The surface this nanobody covers on its target, a putative head decoration protein, is made mostly of loops. Aromatic rings and small nonpolar side chains lie beside stretches of exposed backbone, with a lysine and an arginine toward one side.

The target sequence is: MVQAIYEPDDLAGNSNWDGVKPQQLWAGEYPKHTSSGKAGGASSVVYAKYEVVAYDKATDTYIKYDPAAAEGEAAGVPVGFTCQPTVGGGSIQVYDSGAPNHEALVWPASIDTFAERKAAFAYAGSNIFVARLLG

The starting nanobody is: QVQLAESGGGLVQPGGSLRLSCSASGGFFTSGLVGWYRQAPGKQRELVASIITGRRVLTNYADSVKGRFTISRDNVEKRVYLEMNNLKPEDTAVYYCNALIDGELYWGQGTQVTVSS

Modelled complex:
């Protein structure tokens, strides 16, 4: 399938209008791989849909990505992003390959530019290559 | 502006082979993500094969080409290849490569593959 590039209609009056453009997740039909596991932290820790996460091998859990983590800490290495929302202690599936639209993912507030987001996955040596989809 | 270039298309008999190549303008190719698509007259463009080269090499193939086509990347030559074996008349199409380069999706102009006796 060729993935079409869309210009979302941002005219007022559509039934789902709220000033937020729909975000297309994938730039193309590149290989998408998921890993399954356990979300880290207490049940009060919330993971959003499409949230960038790290992996802690010591606990065998996916954890919050922390771009301020010290060098060598697992939290500083973004390994992928969640397929669905979950909470700490719950089951989690994580995409770890593909070409997602960087604006469709949930990032820490401190990582808010394409360049920073590209660099984060490059630092990780990831099979995720973020894209700038049209608009 | 980056331009992608396909080469290696042509006329071939059924059962024959072709090797397509995709490169970026200026001979430099930095994308870890490349796809091959094809479009026959009157048909929608469809994925043939795609490759990601990051921590692991991952590939994806359309069911209609599995076992006959192989996508690969040559990091020395900075090219992506589609090796097409046991070609059939239904493989006749214009073949396009695409690549994600620095966050932007680029397409080539296409190369014609014709499988006919």
């Amino acid at each position: 399938m060729v993935q079409a590039i869309y210009e979302p209609d941002d005219l007022a009056g559509n039934s789902n209008w709220d000033g937020v453009k729909p975000q297309q997740l994938w730039a193309g039909e590149y290989p998408k791989h998921t890993s399954s596991g356990k979300a880290g932290g207490a049940s009060s820790v919330v993971y959003a849909k499409y949230e960038v996460v790290a992996y802690d091998k010591a606990t065998d859990t996916y954890i919050k990505y922390d771009p301020a983590a010290a060098e060598g800490e697992a939290a500083g290495v973004p390994v992928g992003f969640t397929c669905q929302p979950t909470v700490g202690g719950g089951s989690i599936q994580v995409y770890d390959s593909g070409a997602p639209n960087h604006e469709a993912l949930v990032w820490p507030a401190s990582i808010d530019t394409f360049a920073e987001r590209k660099a984060a996955f490059a630092y990780a040596g990831s099979n995720i290559f973020v894209a700038r989809l049209l608009g | 502006q980056v331009q992608l270039a396909e080469s290696g298309g042509g006329l071939v008999q059924p059962g024959g082979s072709l090797r397509l190549s995709c490169s970026a303008s200026g001979g430099f190719f930095t994308s870890g993500l490349v796809g091959w698509y094809r479009q026959a007259p009157g048909k929608q463009r469809e994925l043939v094969a795609s490759i990601i080269t990051g921590r692991r090499v991952l590939t994806n193939y359309a069911d209609s080409v599995k076992g006959r086509f192989t996508i690969s990347r040559d990091n020395v030559e900075k090219r992506v290849y589609l090796e097409m074996n046991n070609l059939k008349p239904e493989d006749t199409a214009v073949y396009y490569c695409n690549a994600l380069i620095d966050g932007e999706l680029y397409w080539g102009q296409g190369t014609q593959v014709t499988v006919s006796s």

Residues are numbered sequentially along each chain, with no antibody numbering scheme. All structures, and the effect of every mutation, come from computer prediction rather than measurement. Each round mutates the incumbent, the best design so far, and is judged against it.

What follows from V34->F/R56->S, when the binder's V34 in CDR1 only grazes the target's Y30 and its R56 in CDR2 hydrogen-bonds to the target's N127 through its backbone? The variant is expected to be a stronger binder and becomes the incumbent. F34 remains at the fringe of Y30, while S56 keeps the backbone bond and adds a side-chain hydrogen bond to N127. A short hydroxyl plausibly meets the asparagine more easily than a long, flexible arginine, though the two mutations cannot be credited separately.

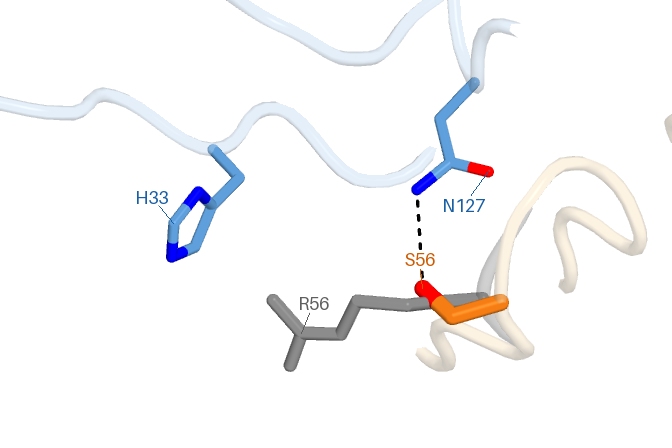
R56->S is shown near the target's H33 and N127, with the old side chain gray, the new one orange and target residues blue. Dashes in these pictures mark polar contacts in a single prediction; some don't hold up in repeat predictions, and the text doesn't count them.

The binder's F34 brushes the target's Y30, and I52 in CDR2 rests against the target's Y30, P31, S97, G98, N127 and F129. How does F34->M/I52->R fare? It is predicted to be severely damaging, and no reliable binding arrangement emerges. Arginine would bring a charge into a closely fitted, partly aromatic patch, which makes it the likelier cause, although M34 may contribute.

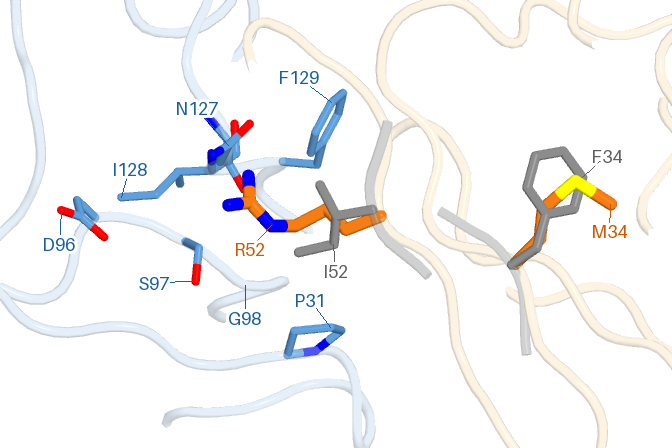
I52->R/F34->M is overlaid on the incumbent's pose, near the target's P31, S97, N127 and F129.

In CDR2, R55 uses its backbone to hydrogen-bond with the target's N127 and the backbone of G125. What does R55->I do? It brings a predicted gain and is carried forward. I55 preserves both bonds and also nestles against the target's S126. The arginine's charge had no evident partner, so a compact nonpolar side chain probably makes better use of the spot.

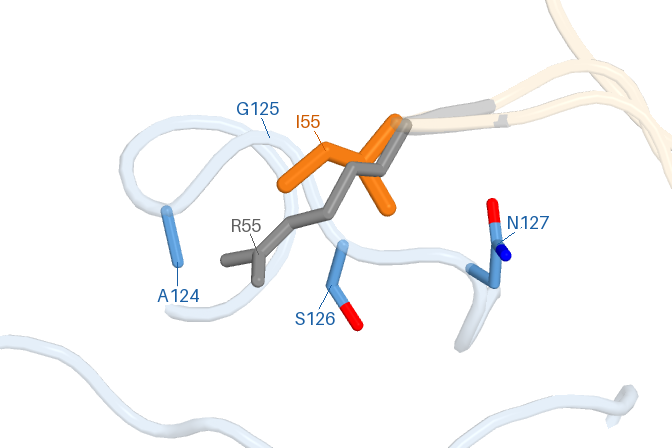
R55->I is shown beside the target's A124, G125, S126 and N127.

Consider F34->P/I51->L/S56->W, where the binder's F34 skims the target's Y30, I51 skims Y30 and P31, and S56 hydrogen-bonds to N127. What is the result? The combination is predicted to destabilize the complex greatly, leaving its geometry uncertain. Tryptophan removes the hydroxyl that reaches N127, and proline could distort the strand leaving CDR1. The share of each mutation is unknown.

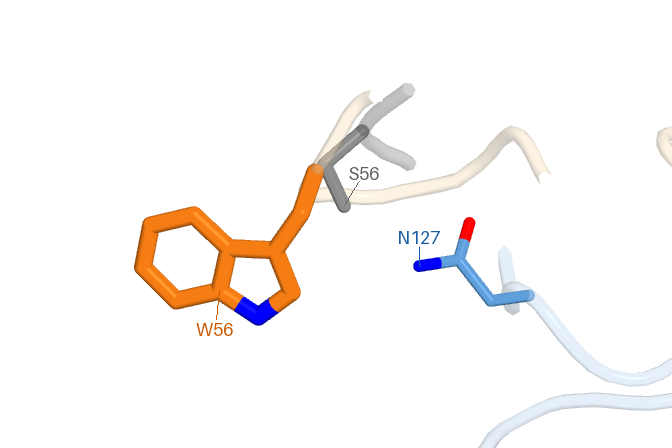
S56->W is overlaid on the incumbent's pose, next to the target's N127.

The binder's L33 in CDR1 lies against the target's Y30, G98, A99 and F129, its F34 grazes Y30, and its E104 in CDR3 forms a salt bridge with the target's R132. What comes of L33->I/F34->Y/E104->K? A far weaker binder is expected, with no dependable placement on the target. Lysine would turn an attraction to R132 into a repulsion, and isoleucine's earlier branch may fit the nonpolar patch less well. These effects cannot be separated from each other or from that of Y34.

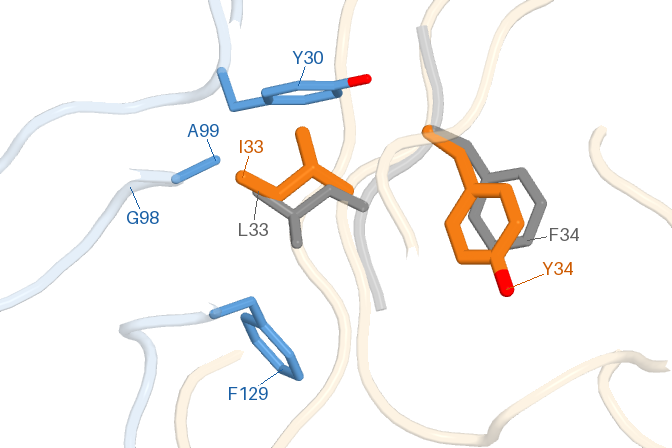
L33->I/F34->Y is overlaid on the incumbent's pose, near the target's Y30, G98, A99 and F129.

In CDR1, F29 has no consistent contact with the target and G32 just reaches its F129, while the binder's I52 sits against the target's Y30, P31, S97, N127 and F129. How does F29->S/G32->S/I52->L compare? It is predicted to be tolerated, with no clear change, so the incumbent stays. S29 makes no lasting contact and S32 settles against F129, while L52 keeps its neighbors except Y30. Elsewhere, the binder's I55 loses its backbone bond to the target's G125, and L58 loses touch with N127. Small gains and losses may be cancelling.

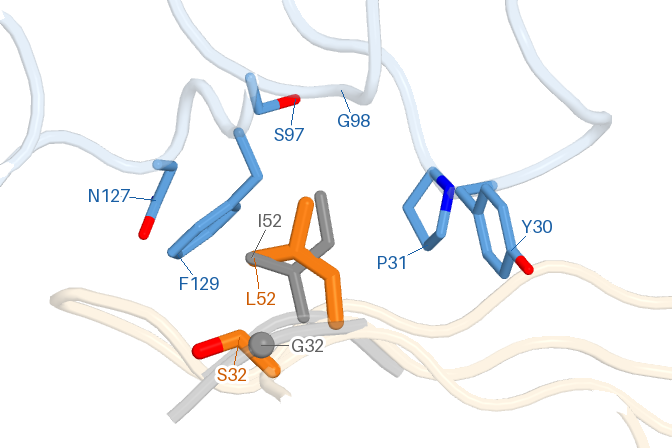
I52->L/G32->S is shown with the target's Y30, P31, S97, N127 and F129.

N98 in CDR3 hydrogen-bonds to the target's Y30. What is the effect of N98->V? This single mutation gives a large predicted loss, and the nanobody is no longer placed with confidence. Valine's side chain cannot hydrogen-bond, which suggests that the tyrosine needs a polar partner as well as nonpolar neighbors.

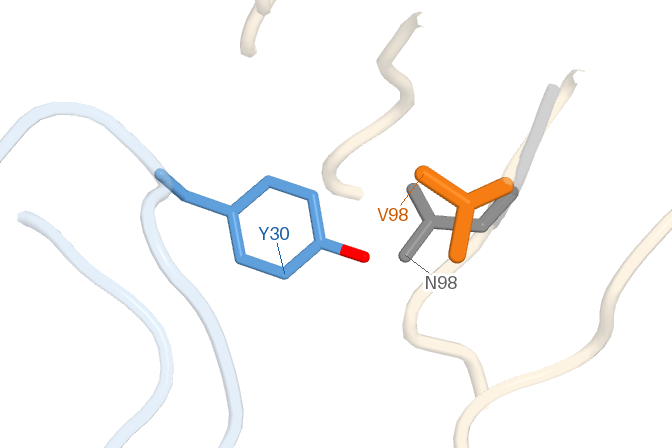
N98->V is overlaid on the incumbent's pose, beside the target's Y30.

What about G35->L/L58->S, given that the binder's G35 lightly touches the target's Y30 and its L58 in CDR2 covers the target's P31, H33 and N127? The pair is predicted to be highly damaging, and no trustworthy complex results. Leucine at 35 might crowd the space near Y30, and serine at 58 would leave the proline and histidine rings less covered. Either could be responsible.

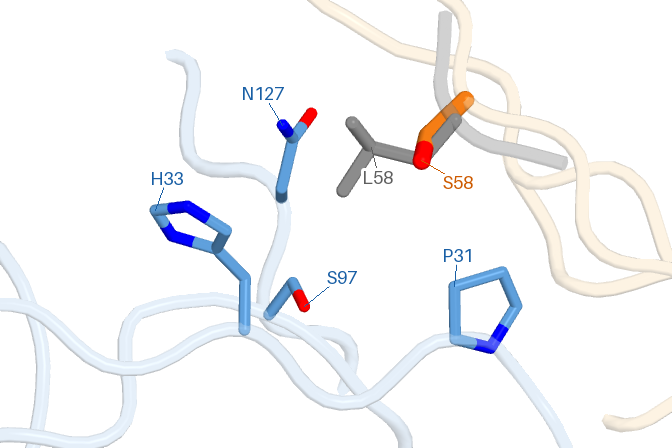
L58->S is overlaid on the incumbent's pose, near the target's P31, H33, S97 and N127.

The binder's L33 contacts the target's Y30, G98, A99 and F129, while its S56 and N98 hydrogen-bond to the target's N127 and Y30, respectively. Where does L33->M/S56->Y/N98->M lead? The variant is expected to be a much weaker binder, without a settled binding position. Methionine, like valine, lacks the amide that meets Y30, and tyrosine at 56 holds its hydroxyl much farther out than serine does. With these changes alongside it, M33 cannot be judged.

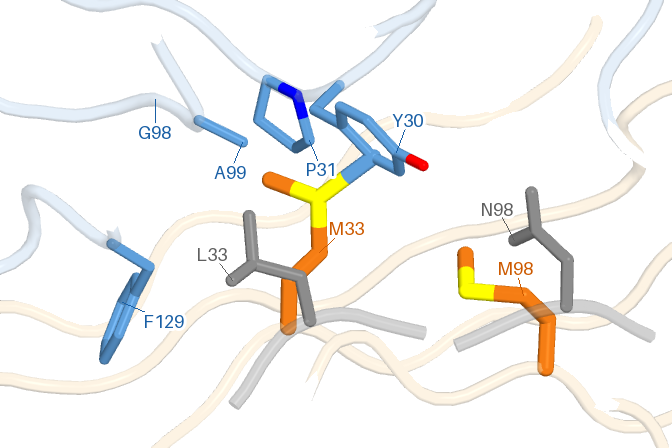
L33->M/N98->M is shown near the target's Y30, P31, A99 and F129.

G103 in CDR3 forms a backbone-to-backbone hydrogen bond with the target's R132. What happens with G103->S? It is predicted to destabilize the complex sharply. S103 touches the target's F114, but the bond to R132 is gone. The binder's I55 also loses its bond to the target's G125, and L100 loses contact with F129. Glycine probably permits a backbone shape or close approach that even a small side chain disturbs.

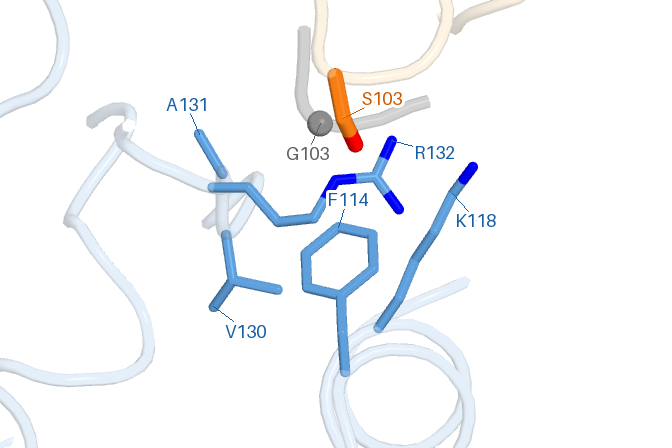
G103->S is shown with the target's F114, K118, A131 and R132.

The binder's I51 in CDR2 grazes the target's Y30 and P31, and the binder's A99 in CDR3 grazes Y30. How does I51->Y/A99->D turn out? The predicted loss is large, with no credible docking arrangement. Such slight contacts do not explain it. These positions commonly point into a nanobody's own structure, so added bulk or charge may upset the support for the loops.

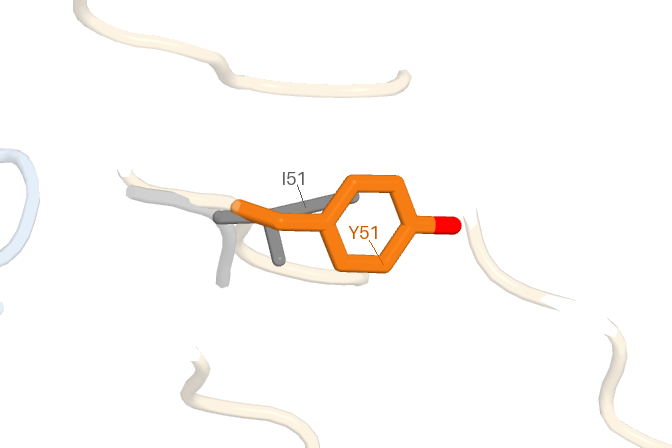
I51->Y is overlaid on the incumbent's pose, with no target residue close enough to be drawn.

In CDR3, L100 leans on the target's Y30, F129 and A131, and L105 also meets Y30. What does L100->G/L105->F bring? It is predicted to be very damaging, and the binding geometry becomes unreliable. Glycine removes a nonpolar side chain and loosens the loop, while phenylalanine may be too bulky beside Y30. Neither mutation is tested alone.

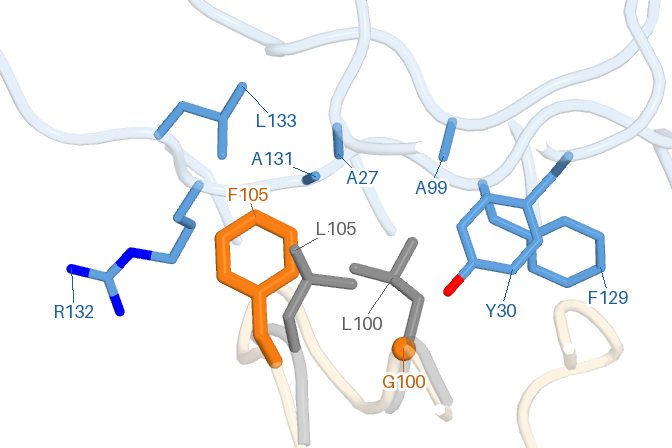
L105->F/L100->G is overlaid on the incumbent's pose, near the target's Y30, F129, A131 and R132.

Take F29->S/G32->S/L100->I, where the binder's F29 has no regular partner, G32 brushes the target's F129, and L100 contacts the target's Y30, F129 and A131. What is the outcome? The set is predicted to be advantageous and becomes the incumbent. S29 still has no stable contact, S32 rests against F129, and I100 keeps Y30 and A131 but leaves F129. The binder's I55 now lies against the target's G125 and moves its backbone bond from G125 to S126, while E104 fits more closely against R132. The same serines gave no net gain alongside L52, so the benefit may come from I100, from retaining I52, or from the combination.

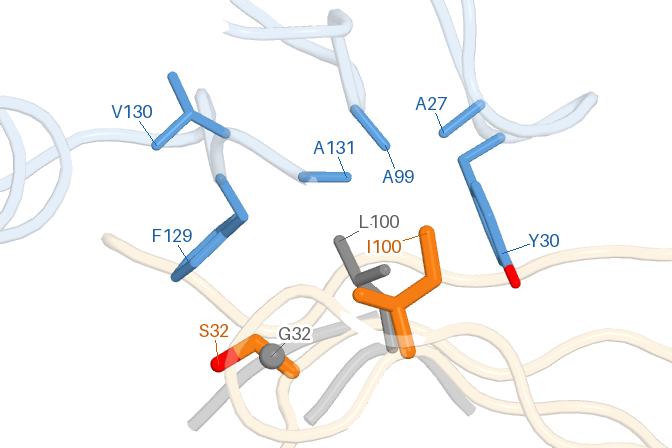
L100->I/G32->S is shown with the target's Y30, A99, F129 and A131.

The binder's F34 skims the target's Y30, S56 hydrogen-bonds to N127, and G103 pairs with the backbone of R132. How does F34->M/S56->N/G103->V perform? A far weaker binder is expected, and no convincing complex forms in the model. Since serine alone at 103 gives a large predicted loss, the bulkier valine is a reasonable suspect, though M34 and N56 may add to the effect.

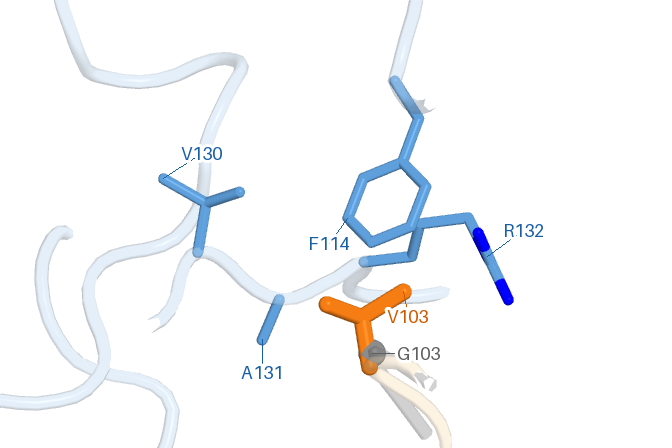
G103->V is overlaid on the incumbent's pose, near the target's F114, V130, A131 and R132.

The binder's G103 still bonds to the backbone of the target's R132, now with S29, S32 and I100 in place. What does G103->S do in this setting? It is again predicted to destabilize the complex greatly. S103 trades the R132 bond for contact with the target's F114. The binder's G54 gains a backbone hydrogen bond to N127, but I55 loses its bond to S126, I100 its contact with A131, and D102 its bond to R132. The spread of these changes suggests that glycine helps seat the whole nanobody.

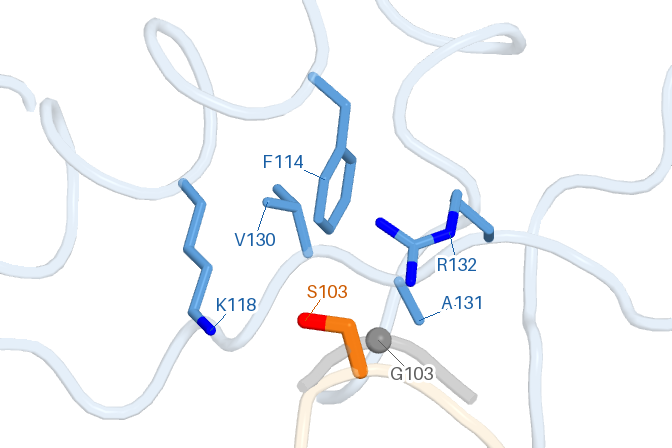
G103->S is shown beside the target's F114, K118, V130, A131 and R132.

S50 in CDR2 hydrogen-bonds to the backbone of the target's E29 and sits against Y30. What follows from S50->I? There is a large predicted loss, with no well-defined bound position. Isoleucine cannot supply the hydroxyl's bond, and its bulk probably crowds the tyrosine.

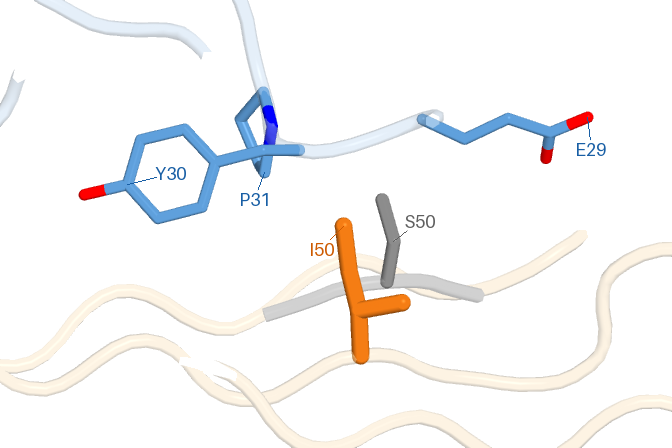
S50->I is shown with the target's E29, Y30 and P31.

The binder's L33 lies against the target's Y30, A99 and F129. What is the effect of L33->E? It is predicted to be severely damaging, leaving the nanobody's placement in doubt. Burying a carboxylate among nonpolar surfaces, with no evident countercharge, is likely to be costly.

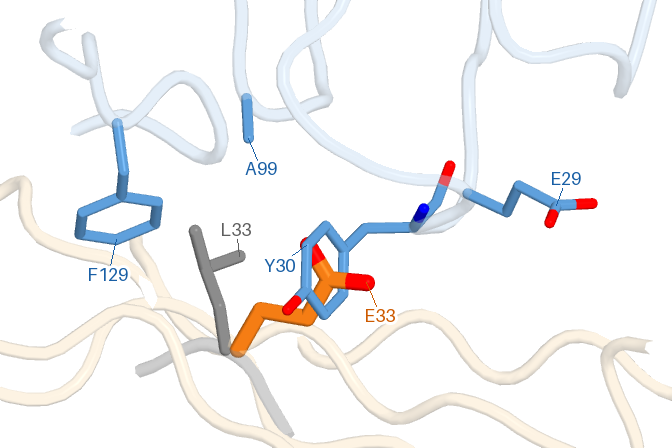
L33->E is overlaid on the incumbent's pose, near the target's E29, Y30, A99 and F129.

The best design overall carries F29->S/G32->S/V34->F/R55->I/R56->S/L100->I. It is expected to be a far stronger binder than the starting nanobody, and its interface is predicted with confidence.

Its sequence is: QVQLAESGGGLVQPGGSLRLSCSASGGFSTSSLFGWYRQAPGKQRELVASIITGISVLTNYADSVKGRFTISRDNVEKRVYLEMNNLKPEDTAVYYCNAIIDGELYWGQGTQVTVSS

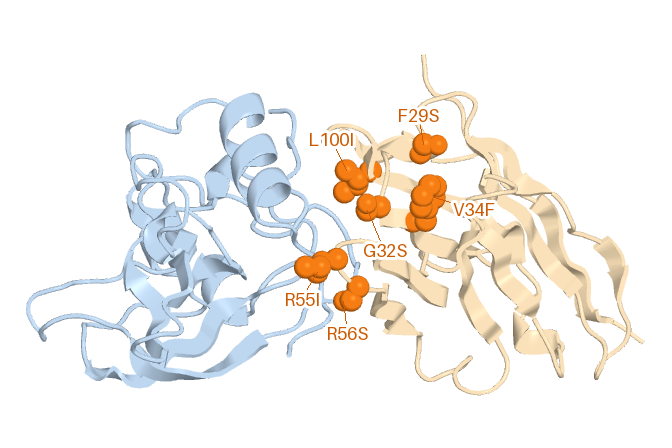
The final complex has the target in pale blue and the binder in pale orange, with side chains that differ from the start as orange spheres.

The predictions favor a binder that surrounds the target's Y30, P31 and F129 with medium-sized nonpolar side chains, here L33, I52, L58 and I100, with S32 also meeting F129. Within that patch they favor small polar partners: the binder's S50 for the backbone of the target's E29, and N98 for Y30. Along the target's G125 to N127 loop, they favor backbone hydrogen bonds, isoleucine over arginine at binder position 55, and probably serine at 56. On the basic side, the binder's D102 and E104 form salt bridges with the target's K118 and R132, and glycine at 103 allows backbone pairing with R132.

The clearest things to avoid, each a large predicted loss on its own, are a negative charge at binder position 33, a branched nonpolar residue at 50 or 98, and even a small side chain at 103. With less certainty, because they appear only in combinations, the predictions also disfavor a positive charge at 52 or 104, large aromatics at 56, and shrinking the side chains at 58 or 100.